The target was methylated-DNA--protein-cysteine methyltransferase, constitutive, from Bacteroidota.

Target sequence: MSNDLSSLYLKVWELTAQVPYGRVTTYGAIANAIGSKSSARFVGIALAHCYLAPFYVPAHRVVNRNGLLTGRHHFPGNQMQELLENEGIIVTDNQVKKFKELFWQDWNERQCK

Starting antibody Fv, with heavy and light chains each numbered sequentially: VH: QVQLVQSGAEVKKPGSSVKVSCKASGGNFKDAYIHWVRQAPGQGLEWMGGIVLLVEYADYNQRFKGRVTITADESTSTAYMELSSLRSEDTAVYYCARHKRDKFTGTFESYWGQGTLVTVSS VL: DIVMTQTPLSLSVTPGQPASISCRSSQSLLQSNGLTYLHWYLQKPGQSPQLLIYFASNRASGVPDRFSGSGSGTDFTLKISRVEAEDVGVYYCMQDKQWPLTFGQGTKLEIK

Structure prediction before any mutation:
């Protein structure tokens, strides 16, 4: 019996769940971490369904390569920005300020609890 | 309007297996979780495992891992739970429950089947 | 595993009087999205559990307003402002912040 997860959805959700509080990553960074079977567009699709994950997925911490909140339409009202601001992340004109400093892609390093 | 109808009661001998079905009607089948929860006579509720229907990913309470298999068939809108190597302490009512969260409204829905009594006796 | 502890385990109430049931979790049920993943169920005699309160304080559809839920973090309370005969059964708190889903032991409510 294979325990191989055949769904790339779970891989996207698991990688997103590891993004630390107060940090952001990109759709492309997640796609790169999964490898050749994924794309930034697929990551966006999977995150739109993250409410079905068996664990909490902080989808608000995923932005595009320019730090833009392109996924904001998957949140009620202004909630994507509000969630980021509650973590101390400044958002102006749907863009994360100091994006380069806040960008995280360290999936090869174990996250502490 | 969501309804879950479970298969009928079963009497089983120790060491055998049982497979309980849970047919869903109403709503979008894949836009939910199906959980299996059991209740021994006079006891509380115990989660056995669940399945994320969209991706058909199942996981189980560690207490039952190795004996429980949860599957789903989208074409019939039916979920299944199979419990193997039955013991007398597995005598219980087995429930399926459909849980749904709405990401835009922030609501939570929980609908339960009628329960299936499984009796394990020699 | 998140352990859910209910008190009291049994409650006998005169019709028309209030009732209060407590639930404590071994870990916070508050998530960074602002939601508290705590739900209350009633299992009436001979029936399946039915949802009463979701996300700590929201009444499920069709639930009378005499039922209310409160609390945050690890401490939660279900209140019935005036108990009616139809409220008898066993009340459970449940968390779905993470798998495994876990339930409190149940609180049996009876009319005296």
């Amino acid at each position: 019996m294979s325990n191989d997860l055949s769904s790339l959805y779970l891989k996207v959700w698991e990688l997103t769940a590891q993004v630390p509080y107060g940090r952001v990553t990109t759709y492309g960074a997640i796609a790169n971490a999964i490898g050749s079977k994924s794309s930034a567009r697929f990551v966006g699709i999977a995150l739109a369904h993250c409410y079905l994950a068996p664990f909490y997925v902080p989808a608000h911490r995923v932005v595009n390569r320019n730090g833009l909140l392109t996924g904001r339409h998957h949140f009620p009202g202004n909630q994507m920005q509000e969630l980021l601001e509650n973590e101390g992340i400044i958002v102006t004109d749907n863009q994360v300020k100091k994006f380069k400093e806040l960008f995280w892609q360290d999936w090869n390093e174990r996250q502490c609890k | 309007q969501v309804q879950l109808v479970q298969s009928g009661a079963e009497v089983k001998k120790p060491g055998s297996s049982v497979k309980v079905s849970c047919k869903a009607s109403g709503g979008n089948f894949k836009d939910a979780y199906i959980h299996w929860v059991r209740q021994a006579p006079g006891q509380g509720l115990e989660w056995m495992g669940g399945i994320v229907l969209l991706v058909e990913y199942a996981d189980y309470n560690q207490r039952f891992k190795g004996r429980v298999t949860i599957t789903a068939d989208e074409s019939t809108s039916t979920a299944y739970m199979e419990l193997s190597s039955l013991r007398s302490e597995d005598t219980a009512v087995y429930y399926c429950a459909r849980h749904k969260r709405d990401k835009f409204t922030g609501t939570f829905e929980s609908y339960w089947g009628q329960g299936t009594l499984v009796t394990v006796s020699s | 595993d998140i352990v859910m502890t209910q008190t009291p385990l049994s409650l006998s109430v005169t019709p028309g009087q209030p009732a209060s049931i407590s639930c404590r979790s071994s870990q916070s049920l508050l998530q960074s999205n602002g939601l508290t993943y705590l739900h209350w169920y009633l299992q009436k005699p001979g029936q399946s559990p039915q949802l009463l309160i979701y996300f700590a304080s929201n009444r499920a559809s069709g639930v009378p307003d005499r039922f209310s839920g409160s609390g945050s973090g690890t401490d939660f309370t279900l209140k019935i402002s005036r108990v009616e005969a139809e409220d008898v059964g066993v009340y459970y708190c449940m968390q779905d912040k993470q798998w495994p889903l876990t339930f409190g032991q149940g609180t049996k409510l009876e009319i005296k």

All structures and effects on binding were computed predictions, not measurements.

## Design 1: light W99→Y

The starting Fv served as the first baseline. Light W99→Y, in CDR-L3, replaced a tryptophan that rested against target P54. The binder showed a predicted loss in affinity relative to the baseline. Its position on the target was uncertain, but the smaller ring may have covered the proline less well.

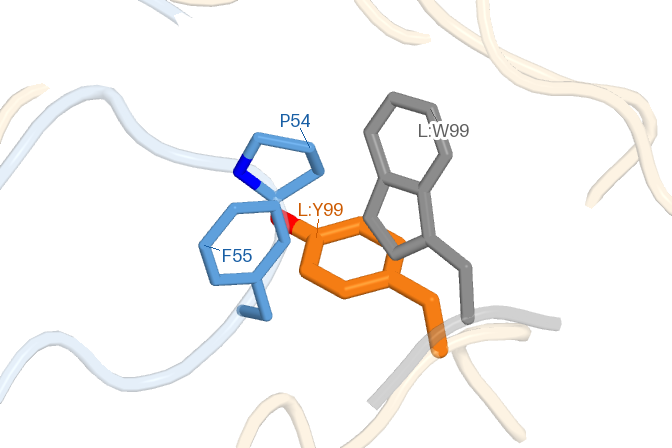
Light W99→Y near target P54 and F55, with the old side chain gray, the new one orange and target residues blue. Only one of the repeated predictions is pictured each time, with dashes for its possible hydrogen bonds; a bond that most other predictions lack is treated as absent in the text.

## Design 2: light W99→S

Light W99→S exchanged the same ring over target P54 for a short polar side chain. The modeled complex seemed more loosely bound than the baseline. No reliable placement emerged, though the two substitutions together suggested that the proline favored tryptophan's broad aromatic face.

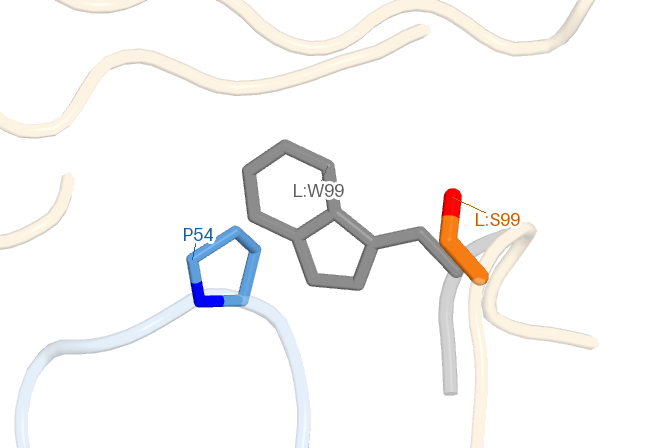
Light W99→S, laid onto the baseline pose, with target P54.

## Design 3: heavy F104→W

Heavy F104→W enlarged a CDR-H3 ring that lay against target H74 and F75. When it was modeled, the complex was essentially unaffected, and the baseline was kept. Tryptophan still met target H74 but no longer F75, so the site apparently accepted a larger aromatic without rewarding it.

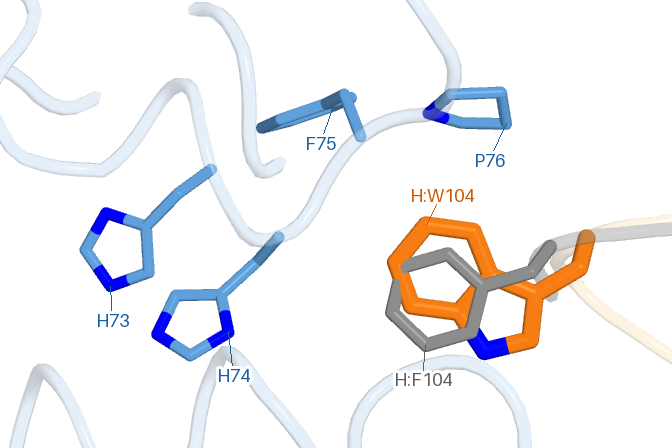
Heavy F104→W beside target H73, H74, F75 and P76.

## Design 4: heavy Y57→V

Heavy Y57→V removed a CDR-H2 ring that touched target L10 and P54. With the mutation applied, predicted binding was reduced from the baseline. The new contacts could not be assigned, but valine was probably too short to bridge the helix and loop carrying those target residues.

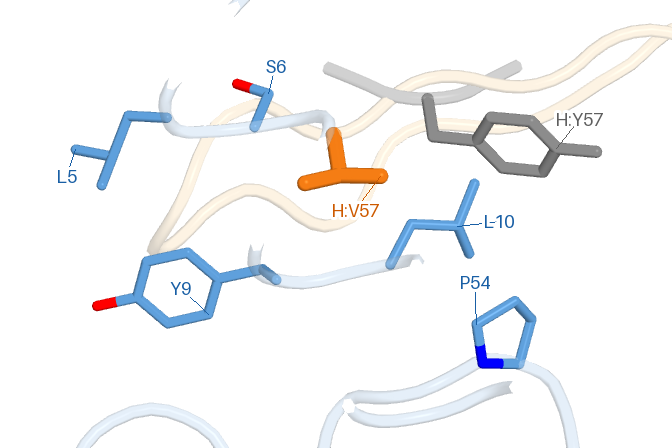
Heavy Y57→V with target Y9, L10 and P54.

## Design 5: light S32→T

Light S32→T added a methyl group to a CDR-L1 serine that only grazed target Y56, R61 and L83. The binder showed approximate parity with the baseline in predicted affinity, and serine was retained. Threonine formed a hydrogen bond to target Y56, which perhaps gained little over hydrogen bonding to water.

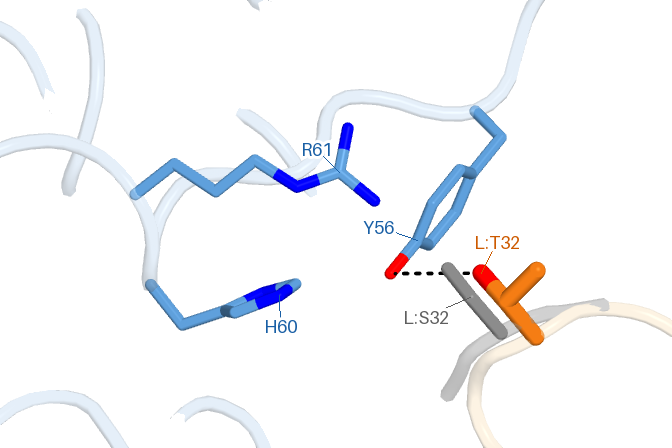
Light S32→T near target Y56, H60 and R61.

## Design 6: heavy K103→N

Heavy K103→N shortened a CDR-H3 lysine that lay along target Y51 and hydrogen-bonded to the backbone of target A48. The computed complex seemed more loosely bound than the baseline, and its geometry was uncertain. Asparagine likely lacked both the reach for that backbone and the long aliphatic stem that suits an aromatic neighbor.

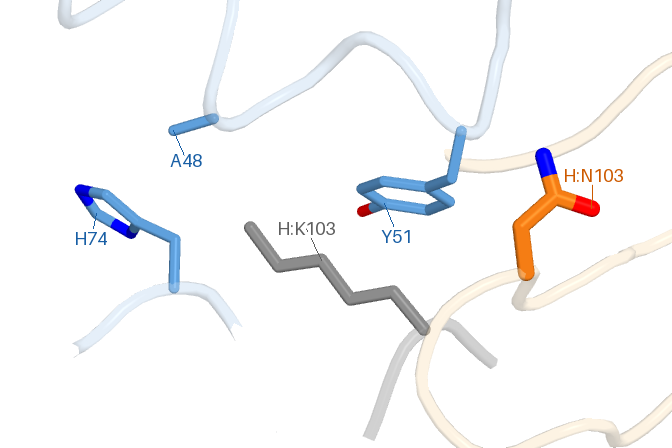
Heavy K103→N, overlaid on the baseline pose, with target A48, Y51 and H74.

## Design 7: heavy V52→Y

Heavy V52→Y put an aromatic ring in CDR-H2 where valine contacted target L52 and P54. When it was modeled, the complex was strongly destabilized relative to the baseline. No dependable arrangement was found, possibly because tyrosine was too bulky for this nonpolar spot.

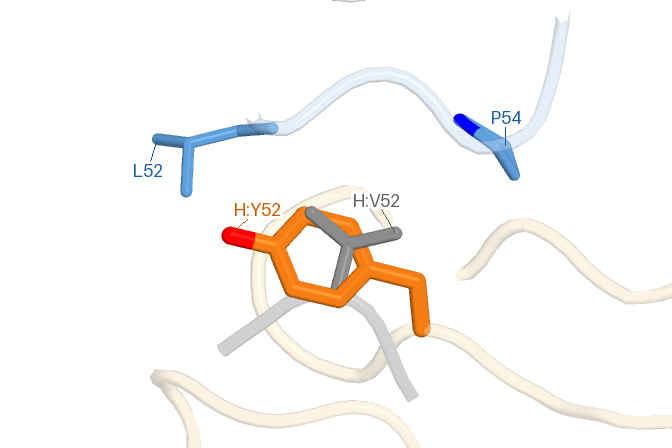
Heavy V52→Y beside target L52 and P54.

## Design 8: light N33→Y

Light N33→Y replaced a CDR-L1 asparagine that sat against target Y56. With this change, binding was predicted to be reduced from the baseline. The binding mode was unresolved; although tyrosines can stack, there may have been no room here for another ring.

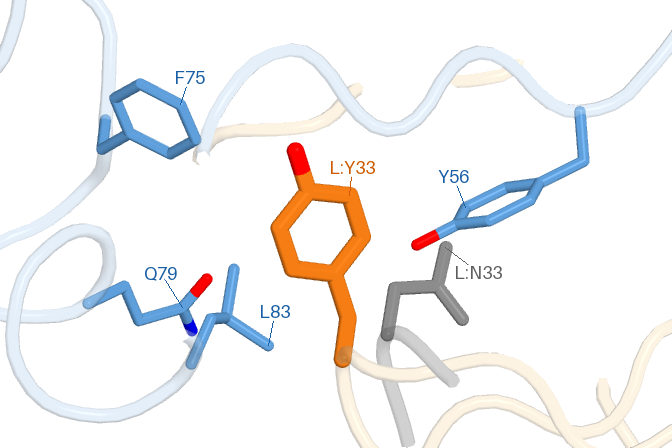
Light N33→Y with target Y56, F75, Q79 and L83.

## Design 9: heavy L54→T

Heavy L54→T changed a CDR-H2 leucine nestled among target Y9, H49 and L52. The binder showed a computed loss in affinity against the baseline and could not be placed reliably. Shorter and more polar, threonine presumably filled this largely hydrophobic patch less well.

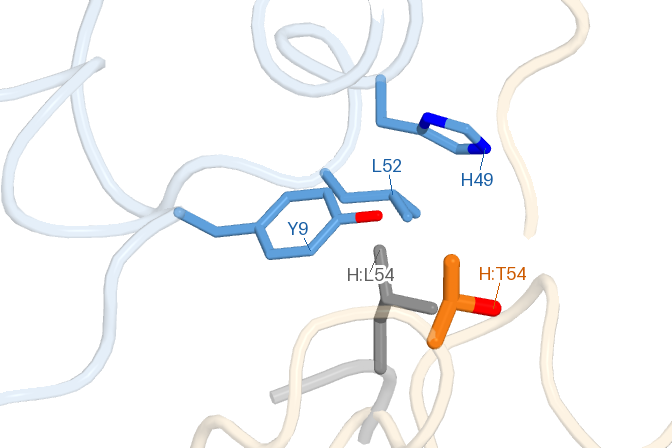
Heavy L54→T among target Y9, H49 and L52.

## Design 10: light N33→S

Light N33→S put a smaller polar residue in place of the asparagine touching target Y56. The predicted complex seemed looser than the baseline, with its contacts left uncertain. Since both a larger and a smaller residue fared worse, asparagine's particular shape or its effect on the loop may have mattered.

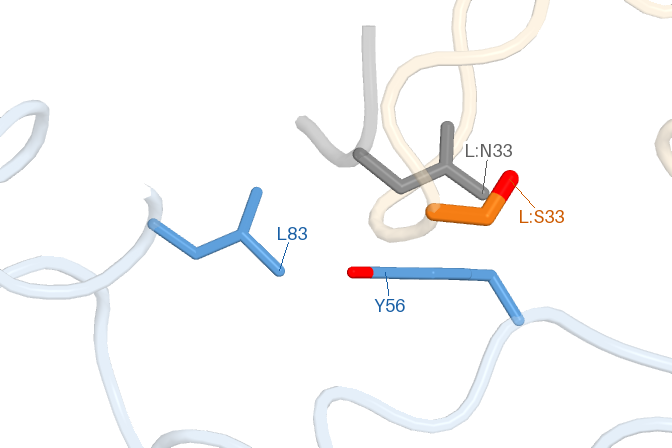
Light N33→S, superimposed on the baseline pose, with target Y56 and L83.

## Design 11: heavy V55→E

Heavy V55→E introduced a negative charge where a CDR-H2 valine met target Y9 and W13. In the model, the complex was greatly destabilized compared with the baseline. It yielded no trustworthy structure, but the cost of stripping water from a carboxylate beside aromatic rings was a plausible cause.

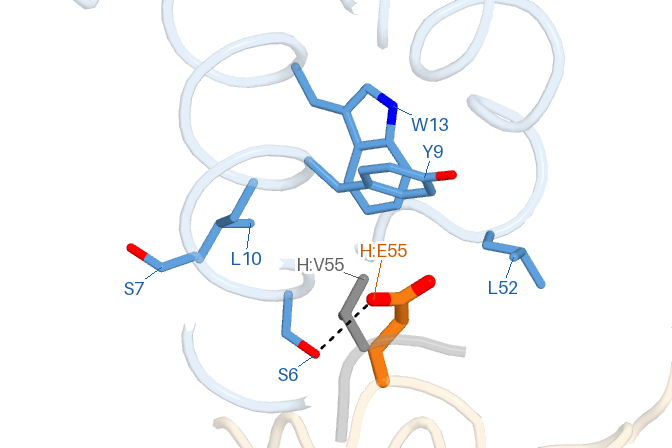
Heavy V55→E near target Y9, L10, W13 and L52.

## Design 12: heavy V52→L

Heavy V52→L lengthened the aliphatic side chain facing target L52 and P54. With it applied, expected binding was reduced from the baseline. Leucine's contacts remained unclear, though its branch point, one carbon farther out than valine's, may have fitted poorly.

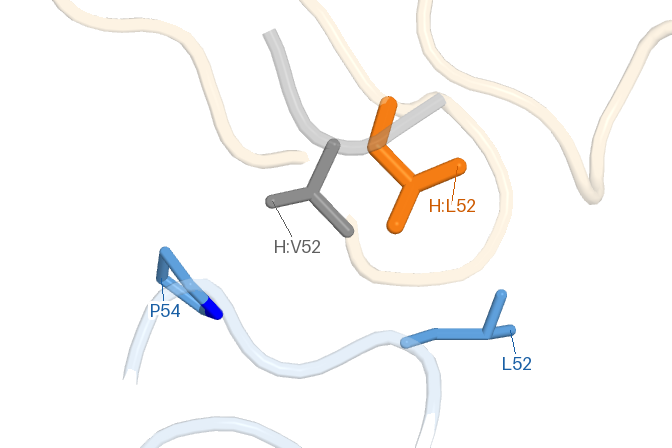
Heavy V52→L with target L52 and P54.

## Design 13: heavy V52→I

Heavy V52→I added a carbon to the same valine, which touched target L52 and P54. The binder showed a predicted gain in affinity over the baseline, and this design became the new baseline.

Isoleucine kept both contacts. Elsewhere, light N33 gained a backbone hydrogen bond to target Y56, and the backbones of light W99 and target P54 became hydrogen-bonded. Heavy V55 lost contact with target W13, as did heavy Y57 with target P54. Unlike leucine and tyrosine, isoleucine shares valine's β-branching, so it may have preserved the local fit while its added bulk shifted the Fv toward better light-chain contact.

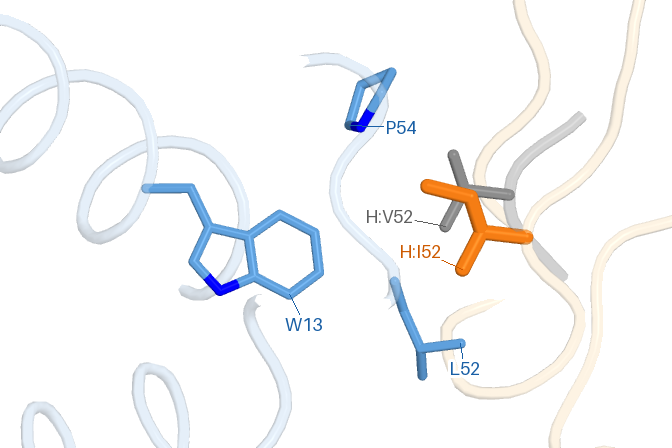
Heavy V52→I with target W13, L52 and P54.

## Design 14: light K97→V

Light K97→V replaced a CDR-L3 lysine that made only glancing contact with target P54, F55 and Y56. The modeled complex seemed far more tightly bound than the baseline, and the mutation was carried forward alongside heavy V52→I.

The backbone of light V97 hydrogen-bonded to that of target Y56. Because this bond did not involve the side chain, valine probably helped indirectly, by favoring an extended backbone or by removing a long, charged group that hindered close approach.

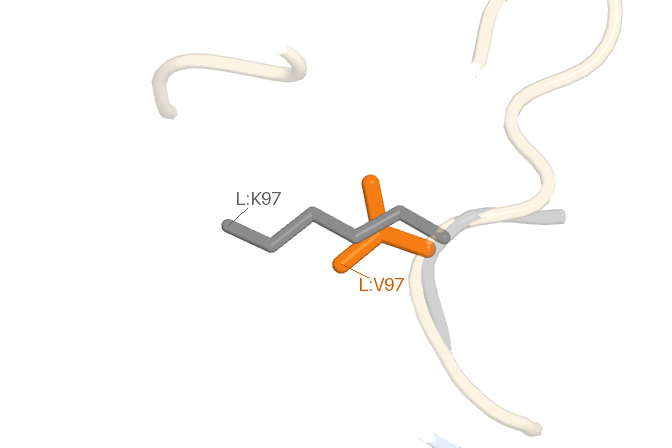
Light K97→V, with no target residue close enough to be drawn.

## Design 15: light N33→Y

Light N33→Y was applied to the updated baseline, where the asparagine both leaned on target Y56 and made a backbone hydrogen bond to it. When modeled, the complex was severely destabilized, with no credible docking. Closer engagement of the light chain may have left even less room for a ring than in design 8.

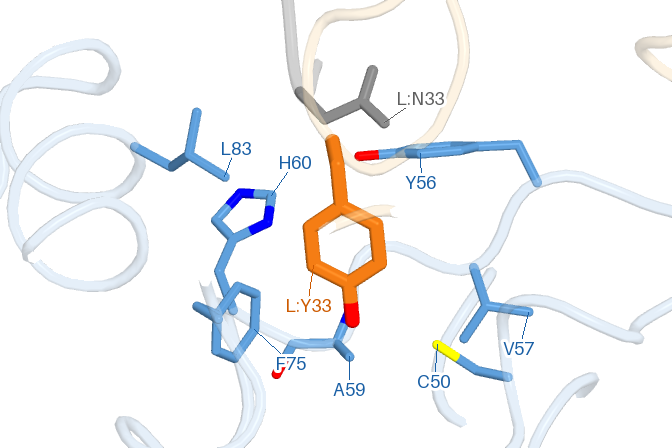
Light N33→Y, laid onto the baseline pose, with target residues including Y56, H60, F75 and L83.

## Design 16: light S32→L

Light S32→L replaced a serine that by now hydrogen-bonded to target Y56 and R61. With leucine there, predicted binding was sharply reduced from the baseline. The resulting interface was ill defined, but loss of the hydroxyl, which the tolerated threonine had kept on the earlier baseline, was a likely cause, along with the added bulk.

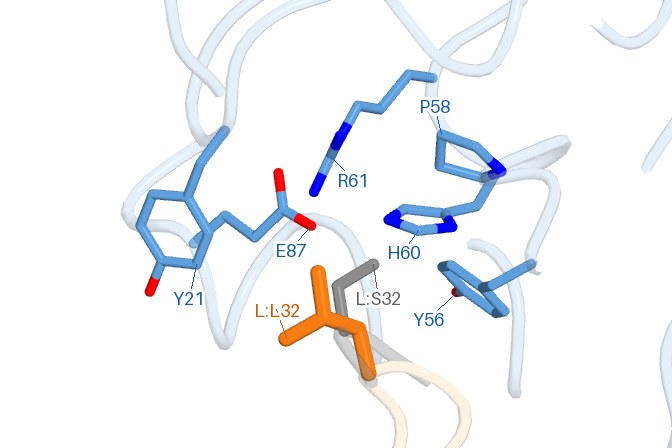
Light S32→L near target Y56, H60, R61 and E87.

## Design 17: heavy D102→G

Heavy D102→G removed the side chain of a CDR-H3 aspartate that had no persistent contact with the target. The binder showed a computed gain in affinity over the baseline, and the mutation was kept.

Glycine only brushed target Y51, but nearby heavy F104 gained contacts with target A48 and C50. Greater backbone freedom, or loss of the charge, may have let the loop seat that phenylalanine more fully.

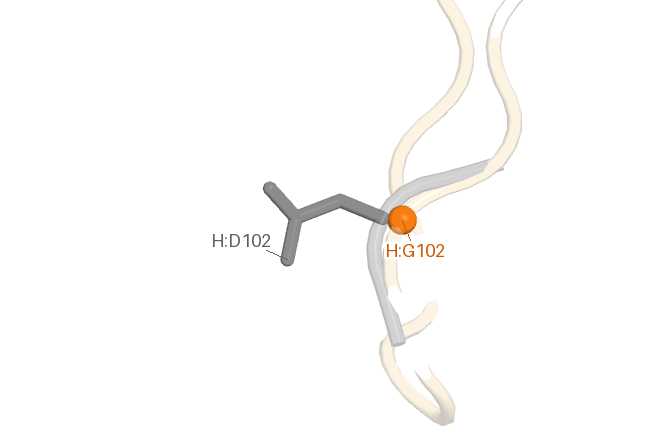
Heavy D102→G, with no target residue near enough to appear.

## The final design

The best design combined heavy V52→I, light K97→V and heavy D102→G, and was predicted to bind far better than the starting Fv.

Final sequence: VH: QVQLVQSGAEVKKPGSSVKVSCKASGGNFKDAYIHWVRQAPGQGLEWMGGIILLVEYADYNQRFKGRVTITADESTSTAYMELSSLRSEDTAVYYCARHKRGKFTGTFESYWGQGTLVTVSS VL: DIVMTQTPLSLSVTPGQPASISCRSSQSLLQSNGLTYLHWYLQKPGQSPQLLIYFASNRASGVPDRFSGSGSGTDFTLKISRVEAEDVGVYYCMQDVQWPLTFGQGTKLEIK

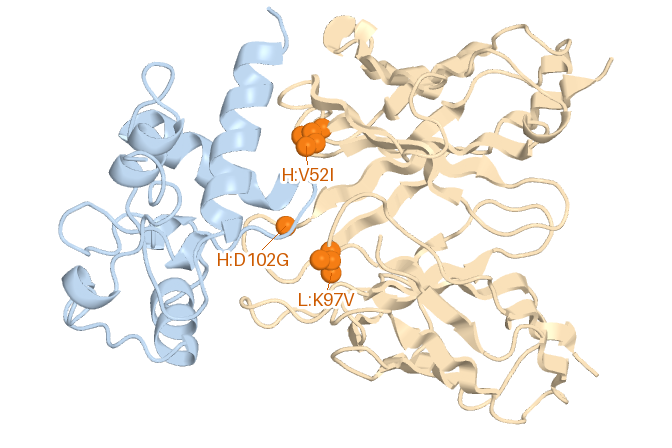
The whole final complex, with the target pale blue, the binder pale orange and side chains that differ from the start as orange spheres.

## What the target wanted from a binder

In the confidently modeled final interface, heavy I52, L54, V55 and Y57 covered a largely nonpolar surface around target Y9, L10, H49, L52 and P54. The predictions favored a β-branched hydrophobic residue at heavy 52, preferably isoleucine, with leucine at 54, valine at 55 and tyrosine at 57. In CDR-H3 they favored glycine at heavy 102, lysine at 103 against target Y51, and an aromatic at 104, where phenylalanine met target A48, C50, A59, H74 and F75. Heavy D31 and R101 added hydrogen bonds around target Y51 but were never varied.

The light chain held the target loop from P54 to Y56. Here the predictions favored a small hydroxyl side chain at light 32, asparagine at 33, valine at 97 and tryptophan at 99, with backbone hydrogen bonds from light 33, 97 and 99. They disfavored tyrosine or leucine at heavy 52, a negative charge at heavy 55, bulky residues at light 32 and 33, and smaller replacements at heavy 54, 57 and 103 or light 33 and 99.